The binder covered an exposed strand edge and a neighbouring, largely hydrophobic helix face on its target, a bacterial LLM class flavin-dependent oxidoreductase. A strand of this 69-residue minibinder paired with the target's strand, while its helix lay against the target's helix.

Target: MLGRCPRRDSLVAETPEQAYAEPEASTMRQRRLVREALGRAGDQEACERLRRLAEVSYDEVLQRVAYGTPEAVVERLREYQEAFGLTGVSLDINPGGQIPYERVVNSIRLLVEQVVPKFK

Starting binder: DQFNLVIYFKKDGNEYYVEASKRGGIYEVIDYKLIDGIEYEKRYIFKDFESAYELYKILLEIVLILINQ

Co-folded model of the target and the binder:
């Protein structure tokens, strides 16, 4: 039986600047669409939950996701491991679906070469 | 000392998972796909990290090929 691991967005890059910038547009795409819908709808009760989602800043998102250099991602995964005990984590490797393919390939290679072996 | 690490991707209603887990000296790799409503799942069991890791890398390369189509 497949256990359900918590899902977290992830992107691994060579520098912190790349790791935070590359996924930003894709990560925030859904939140931008919600923001636009709220502007059109006008119904406060129907939009209250969606409005709360639209108000989350990228800086706040970065505190919860696994974006970073390989070393930073290892540390974040160890934090998840402590919080989840022995259940693990599921990493979404193209959050929002719009990160360029070459950057997703680079991220997965860094993940498997420099992150996964630390959990041997 | 157990930890599961799943690499997950979803595109156009299809889902792709490659899971690596460690439990009691056994390494398990799971290759799961849901493509056009059809599930595929295969599990591989190894007693050494290196064999499991090599398969994990291969399965992820296959996912990369599939999502690039």
């Amino acid at each position: 039986m497949l256990g359900r691991c918590p899902r977290r967005d992830s992107l691994v890059a060579e520098t912190p600047e790349q790791a935070y910038a590359e996924p930003e547009a894709s990560t925030m795409r859904q939140r931008r669409l919600v923001r636009e819908a709220l502007g059109r709808a006008g119904d406060q009760e129907a939009c209250e939950r969606l409005r709360r989602l639209a108000e989350v800043s990228y800086d706040e998102v970065l505190q919860r996701v696994a974006y970073g250099t390989p070393e930073a991602v290892v540390e974040r995964l160890r934090e998840y491991q402590e919080a989840f005990g022995l259940t693990g984590v599921s990493l979404d490797i193209n959050p929002g679906g719009q990160i360029p393919y070459e950057r997703v390939v680079n991220s997965i290679r860094l993940l498997v070469e420099q992150v996964v072996p630390k959990f041997k | 000392d157990q930890f599961n690490l799943v690499i997950y991707f979803k595109k156009d209603g299809n889902e792709y998972y490659v899971e690596a887990s460690k439990r009691g000296g056994i390494y398990e790799v799971i290759d799961y796909k849901l493509i056009d409503g059809i599930e595929y799942e295969k599990r591989y069991i190894f007693k050494d990290f290196e064999s499991a890791y090599e398969l994990y890398k291969i399965l992820l390369e296959i996912v990369l090929i599939l999502i690039n189509q």

All structures and binding outcomes here came from computation, with nothing measured. Each mutant carried one swap in the binder and was compared with the parent sequence, the best design up to that point.

## Tyrosine 27 to leucine

The swap p.Tyr27Leu was predicted to destabilize the complex severely. Tyr27, in the binder's third strand, had no steady target contact, yet the mutant could not be placed reliably. The ring may have supported the binder's own fold.

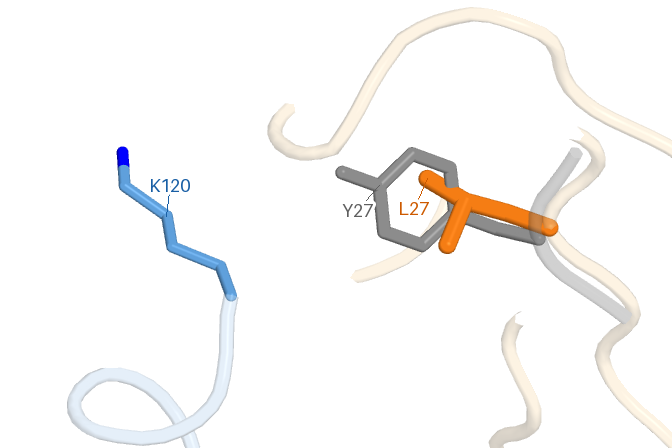
The p.Tyr27Leu swap near target Lys120, with the old side chain gray, the new one orange and target residues blue. These views use one predicted model apiece and draw its polar contacts as dashes; the discussion ignores those that don't recur across predictions.

## Tyrosine 8 to histidine

With p.Tyr8His, the binder was predicted to bind much more weakly. In the first strand, Tyr8 had rested against target Arg7 and Asp92 and formed backbone hydrogen bonds with Leu91 and Ile93. Histidine, smaller and more polar, gave no trustworthy binding arrangement.

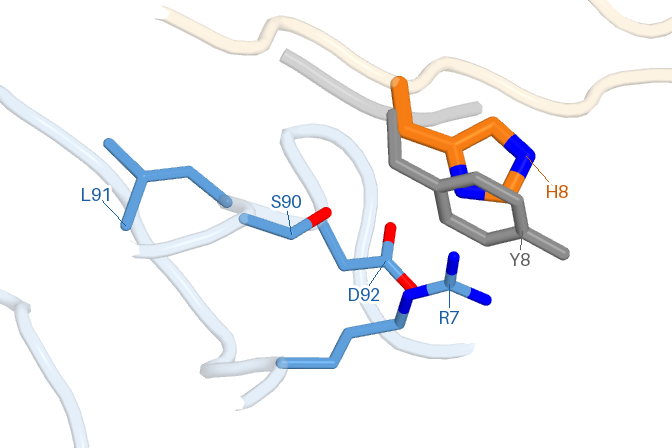
The p.Tyr8His swap beside target Arg7, Ser90, Leu91 and Asp92.

## Leucine 60 to lysine

Introducing p.Leu60Lys was predicted to destabilize the complex greatly. The binder's helical Leu60 had leaned on target Ile108, whereas the mutant's position was uncertain. Burying a charge against that hydrophobic surface was probably costly.

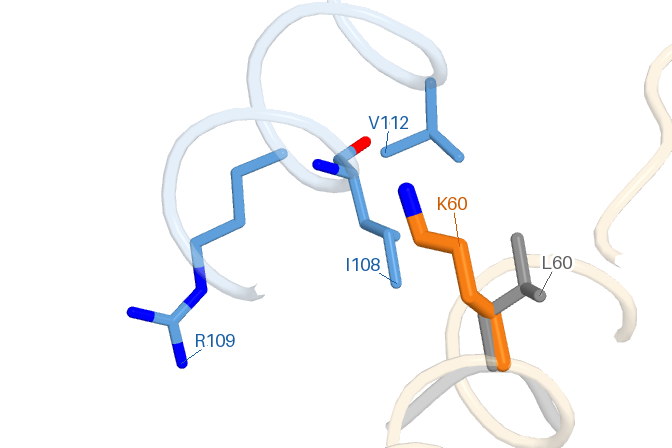
The p.Leu60Lys mutant overlaid on the parent pose, with target Ile108, Arg109 and Val112.

## Alanine 20 to phenylalanine

The p.Ala20Phe mutant was predicted to bind more tightly and became the parent sequence. Neither residue at this second-strand position touched the target steadily. Binder Tyr17 gained contact with target Gly3, while binder Phe3 left Gly88, so any benefit was probably indirect.

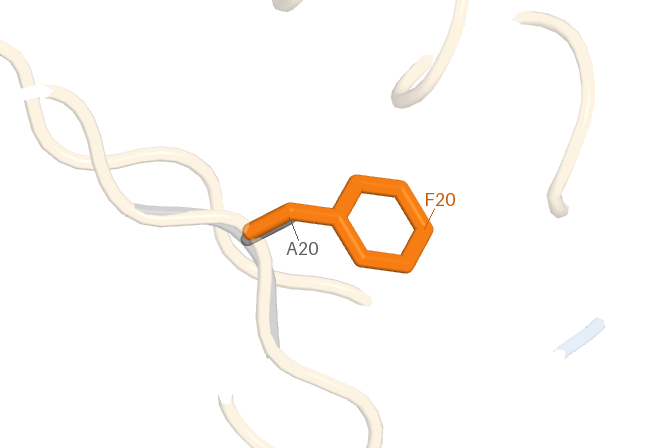
The p.Ala20Phe swap, with no target residue close enough to draw.

## Phenylalanine 3 to glutamine

For p.Phe3Gln, the prediction was weaker binding. In the binder's opening loop, Phe3 had nestled against target Gln81 and Phe119; glutamine only grazed these and Thr87. A polar amide apparently filled this site less well than a ring.

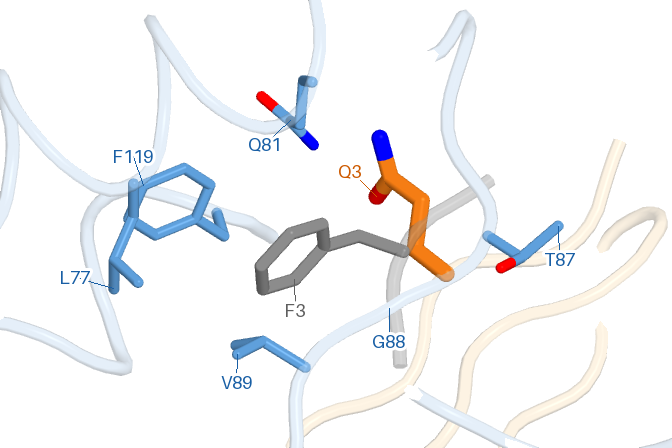
The p.Phe3Gln swap among target Leu77, Gln81, Thr87, Gly88, Val89 and Phe119.

## Aspartate 31 to leucine

The swap p.Asp31Leu was predicted to stabilize the complex and joined Phe20 in the parent sequence. Neither side chain made steady target contact, and gains and losses elsewhere offered no clear explanation. Leucine generally suits strands better than aspartate, so it may have steadied the binder's third strand.

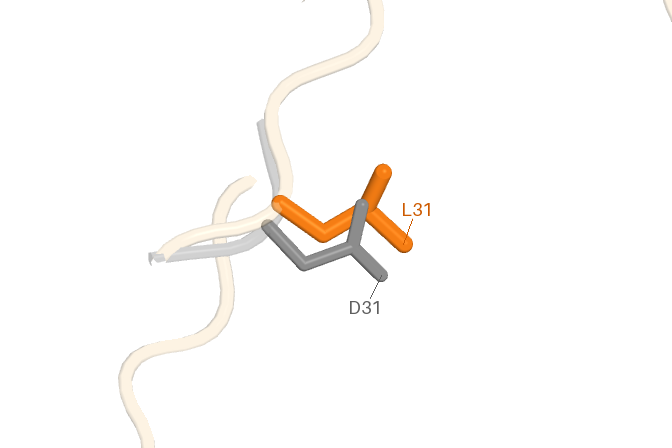
The p.Asp31Leu swap, with no target residue close enough to draw.

## Isoleucine 7 to tyrosine

With p.Ile7Tyr, predicted binding became far weaker. The binder's first-strand Ile7 had fitted against target Ile93 and Leu111, but the mutant found no dependable placement. Tyrosine was probably too bulky for that hydrophobic space.

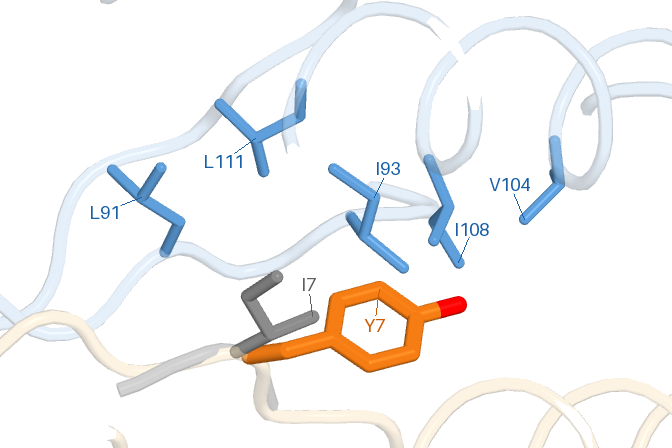
The p.Ile7Tyr mutant overlaid on the parent pose, with target Leu91, Ile93, Val104, Ile108 and Leu111.

## Isoleucine 7 to threonine

The p.Ile7Thr mutant was predicted to bind much more weakly. Threonine still reached target Ile93 but lost Leu111. It shares isoleucine's branching, but being shorter and polar, it likely left the space underfilled.

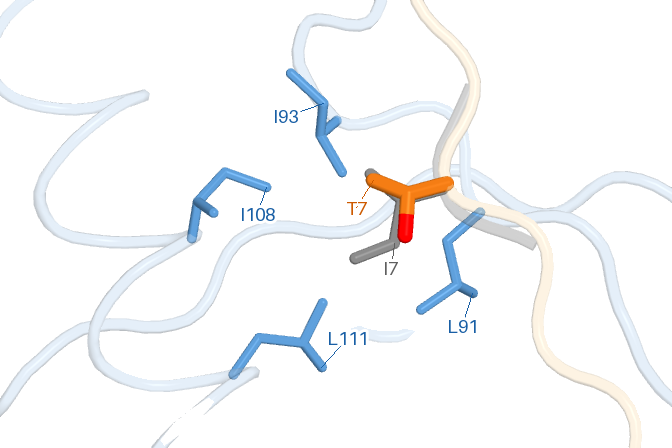
The p.Ile7Thr swap beside target Leu91, Ile93, Ile108 and Leu111.

## Tyrosine 8 to proline

Making p.Tyr8Pro was predicted to destabilize the complex. Proline touched target Leu91 and Asp92 but gave up Arg7 and the backbone bonds to Leu91 and Ile93. Lacking a backbone NH, it pairs poorly in strands, though the contacts did not explain why it cost less than histidine had.

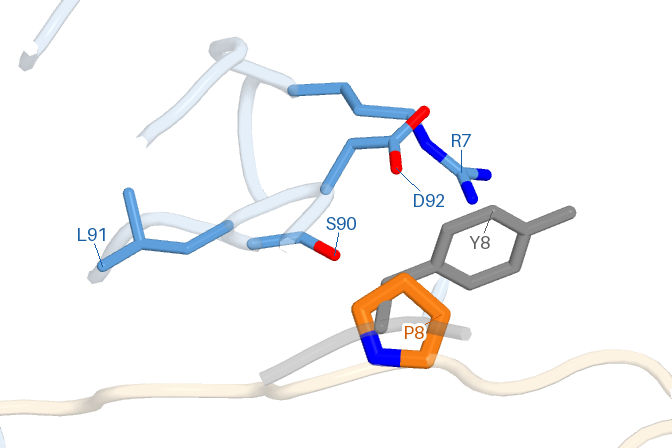
The p.Tyr8Pro swap beside target Arg7, Ser90, Leu91 and Asp92.

## Asparagine 68 to leucine

The p.Asn68Leu mutant was predicted to bind more weakly. Both residues, at the end of the binder's helix, lay against target Tyr101, so the contacts gave little explanation. This peripheral position may suit a polar side chain.

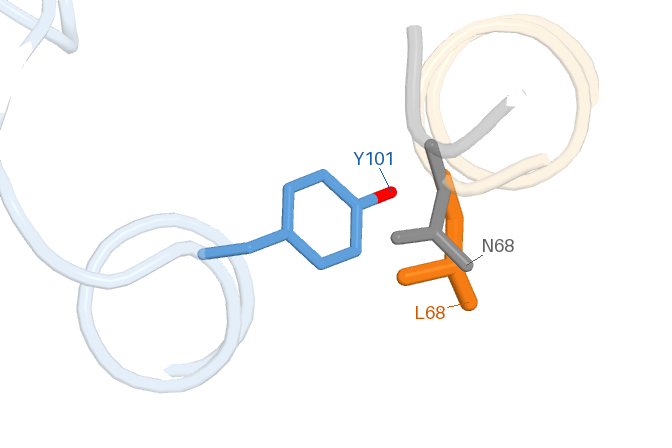
The p.Asn68Leu swap beside target Tyr101.

## Leucine 64 to phenylalanine

The swap p.Leu64Phe was predicted to destabilize the complex sharply. The binder's helical Leu64 had met target Val105 and Ile108, with a hydrogen bond from its backbone to Tyr101. The mutant docked differently, putting Phe64 against target Val116, Phe119 and Lys120, perhaps because the ring could not fit the original site.

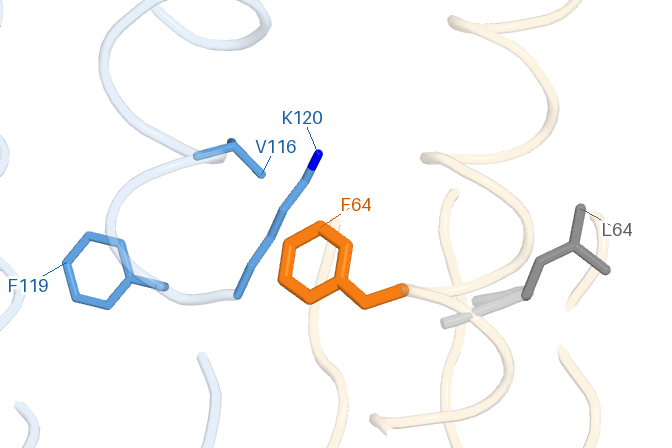
The p.Leu64Phe swap, with the old binder overlaid on the new pose, beside target Val116, Phe119 and Lys120.

## Glutamine 2 to phenylalanine

With p.Gln2Phe, the binder was predicted to bind much more tightly, and this mutant became the parent sequence. The loop residue kept its backbone hydrogen bond to target Gln81 but lost contact with Leu86. Its neighbours gained: binder Asp1 bonded to Gln81 through its backbone, and binder Phe3 reached target Leu77 and Tyr80. The swap seemed to help by seating the whole loop better.

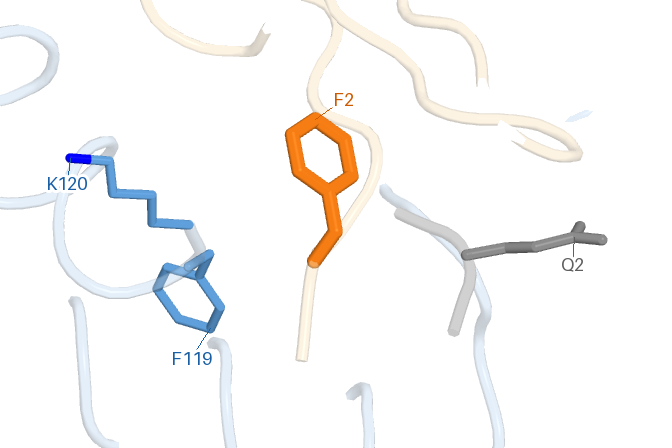
The p.Gln2Phe swap, with the old binder overlaid on the new pose, near target Phe119 and Lys120.

## Tyrosine 8 to histidine, with Phe2 present

In this parent sequence, p.Tyr8His was predicted to bind far more weakly. Histidine retained the backbone bond to target Leu91, but lost the one to Ile93 and tyrosine's contacts with Leu2, Arg7 and Asp92. The opening loop's recent gains vanished too, suggesting that tyrosine helped hold the whole strand in place.

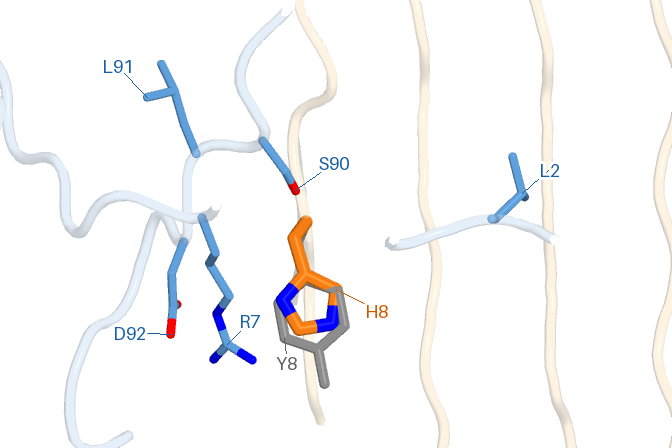
The p.Tyr8His swap beside target Leu2, Arg7, Ser90, Leu91 and Asp92.

## Isoleucine 7 to methionine

The swap p.Ile7Met was predicted to destabilize the complex. Methionine preserved the contacts with target Ile93 and Leu111, so these alone did not explain the loss. Together with tyrosine and threonine, it suggested that the site needed isoleucine's compact, branched shape as well as its hydrophobicity.

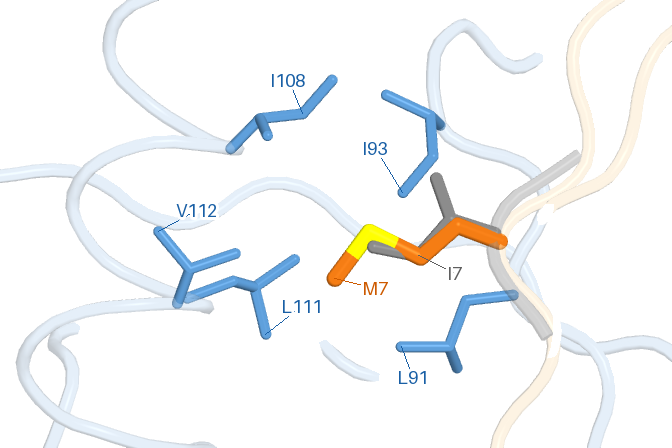
The p.Ile7Met swap among target Leu91, Ile93, Ile108, Leu111 and Val112.

## Phenylalanine 49 to valine

For p.Phe49Val, much weaker binding was predicted. Phe49, early in the binder's helix, had lain against target Lys120, whereas valine merely brushed Val112. The binder shifted, and its opening loop lost the hydrogen bonds to target Gln81. Valine was perhaps too small to brace this end.

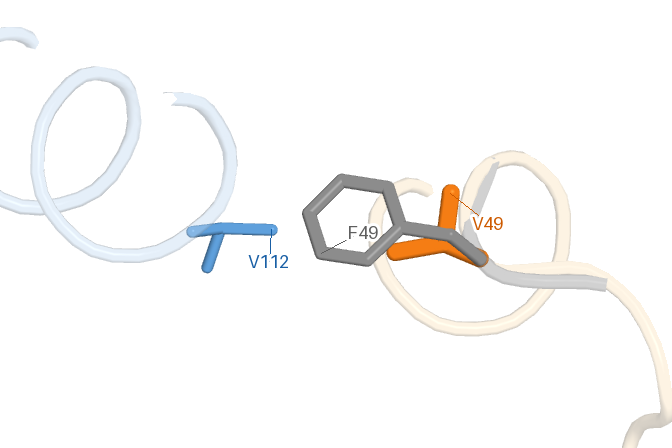
The p.Phe49Val swap, with the old binder overlaid on the new pose, beside target Val112.

## Phenylalanine 20 to glutamine

The p.Phe20Gln mutant was predicted to bind about as tightly as the parent sequence, which was retained. Phe20 had by then settled against target Val116. Glutamine hardly reached it, but binder Leu5 and Tyr56 picked up that contact, possibly compensating.

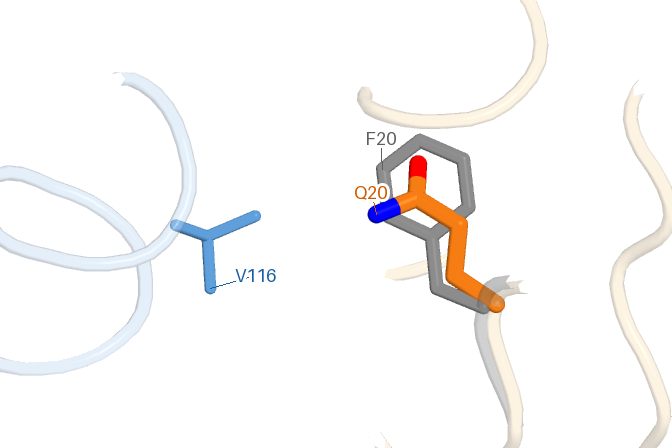
The p.Phe20Gln swap beside target Val116.

## Phenylalanine 49 to histidine

Introducing p.Phe49His was predicted to destabilize the complex substantially. Histidine still touched target Lys120, but the binder's Asp1 lost target Gln81, and its Phe3 lost Leu77 and Tyr80. As with valine, the effects reached the opening loop, hinting that a large nonpolar ring here helped orient the binder.

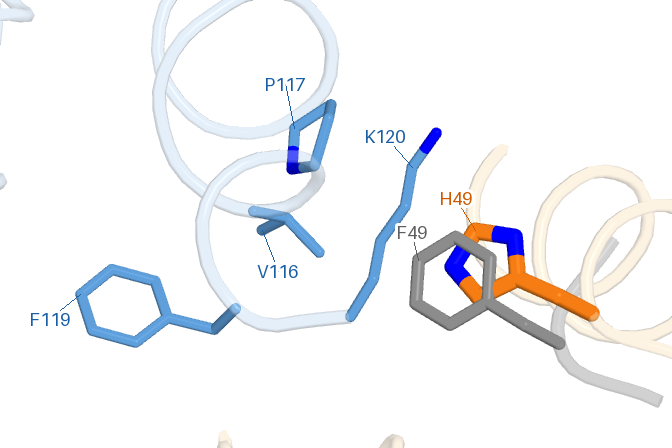
The p.Phe49His swap near target Val116, Pro117, Phe119 and Lys120.

## Tyrosine 53 to isoleucine

With p.Tyr53Ile, the binder was predicted to bind more weakly. Its helical Tyr53 had covered target Val112, Val116 and Pro117 and hydrogen bonded to the Val112 backbone. Isoleucine kept both valines but lost Pro117 and that bond, presumably for want of tyrosine's reach and hydroxyl.

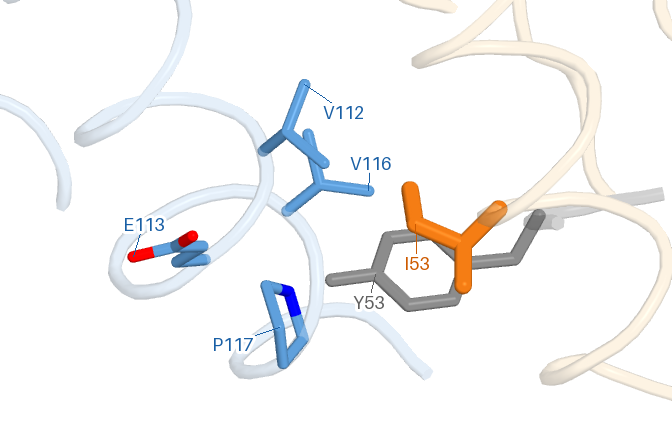
The p.Tyr53Ile swap beside target Val112, Glu113, Val116 and Pro117.

## What the target wanted

The best design combined p.Ala20Phe, p.Asp31Leu and p.Gln2Phe. It was predicted to bind much more tightly than the starting binder, with a confidently modelled interface.

Final binder: DFFNLVIYFKKDGNEYYVEFSKRGGIYEVILYKLIDGIEYEKRYIFKDFESAYELYKILLEIVLILINQ

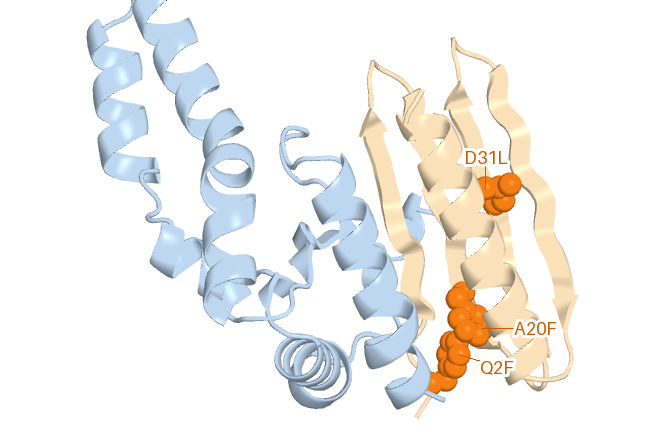
The final complex, with the target pale blue, the binder pale orange and side chains changed from the start as orange spheres.

The predictions favored an unbroken pairing of binder Asn4, Val6 and Tyr8 with the target backbone from Thr87 to Ile93. Along that binder strand, position 7 preferred isoleucine's branched hydrophobic shape and position 8 tyrosine's broad ring. The opening loop did best with phenylalanine at 2 and 3, the latter tucked against target Leu77, Tyr80 and Phe119.

On the binder's helix, they favored Phe49 against target Lys120, Tyr53 with its hydroxyl on the Val112 backbone, leucines at 60 and 64 over Ile108, and polar Asn68 beside Tyr101. Toward the margins of the interface, they favored Tyr27 and Leu31, while position 20 accepted phenylalanine or glutamine.

The changes to avoid, by these predictions, were charge at binder position 60, extra bulk at 7 or 64, proline in the pairing strand, and smaller or more polar side chains at 3, 7, 8, 49 and 53.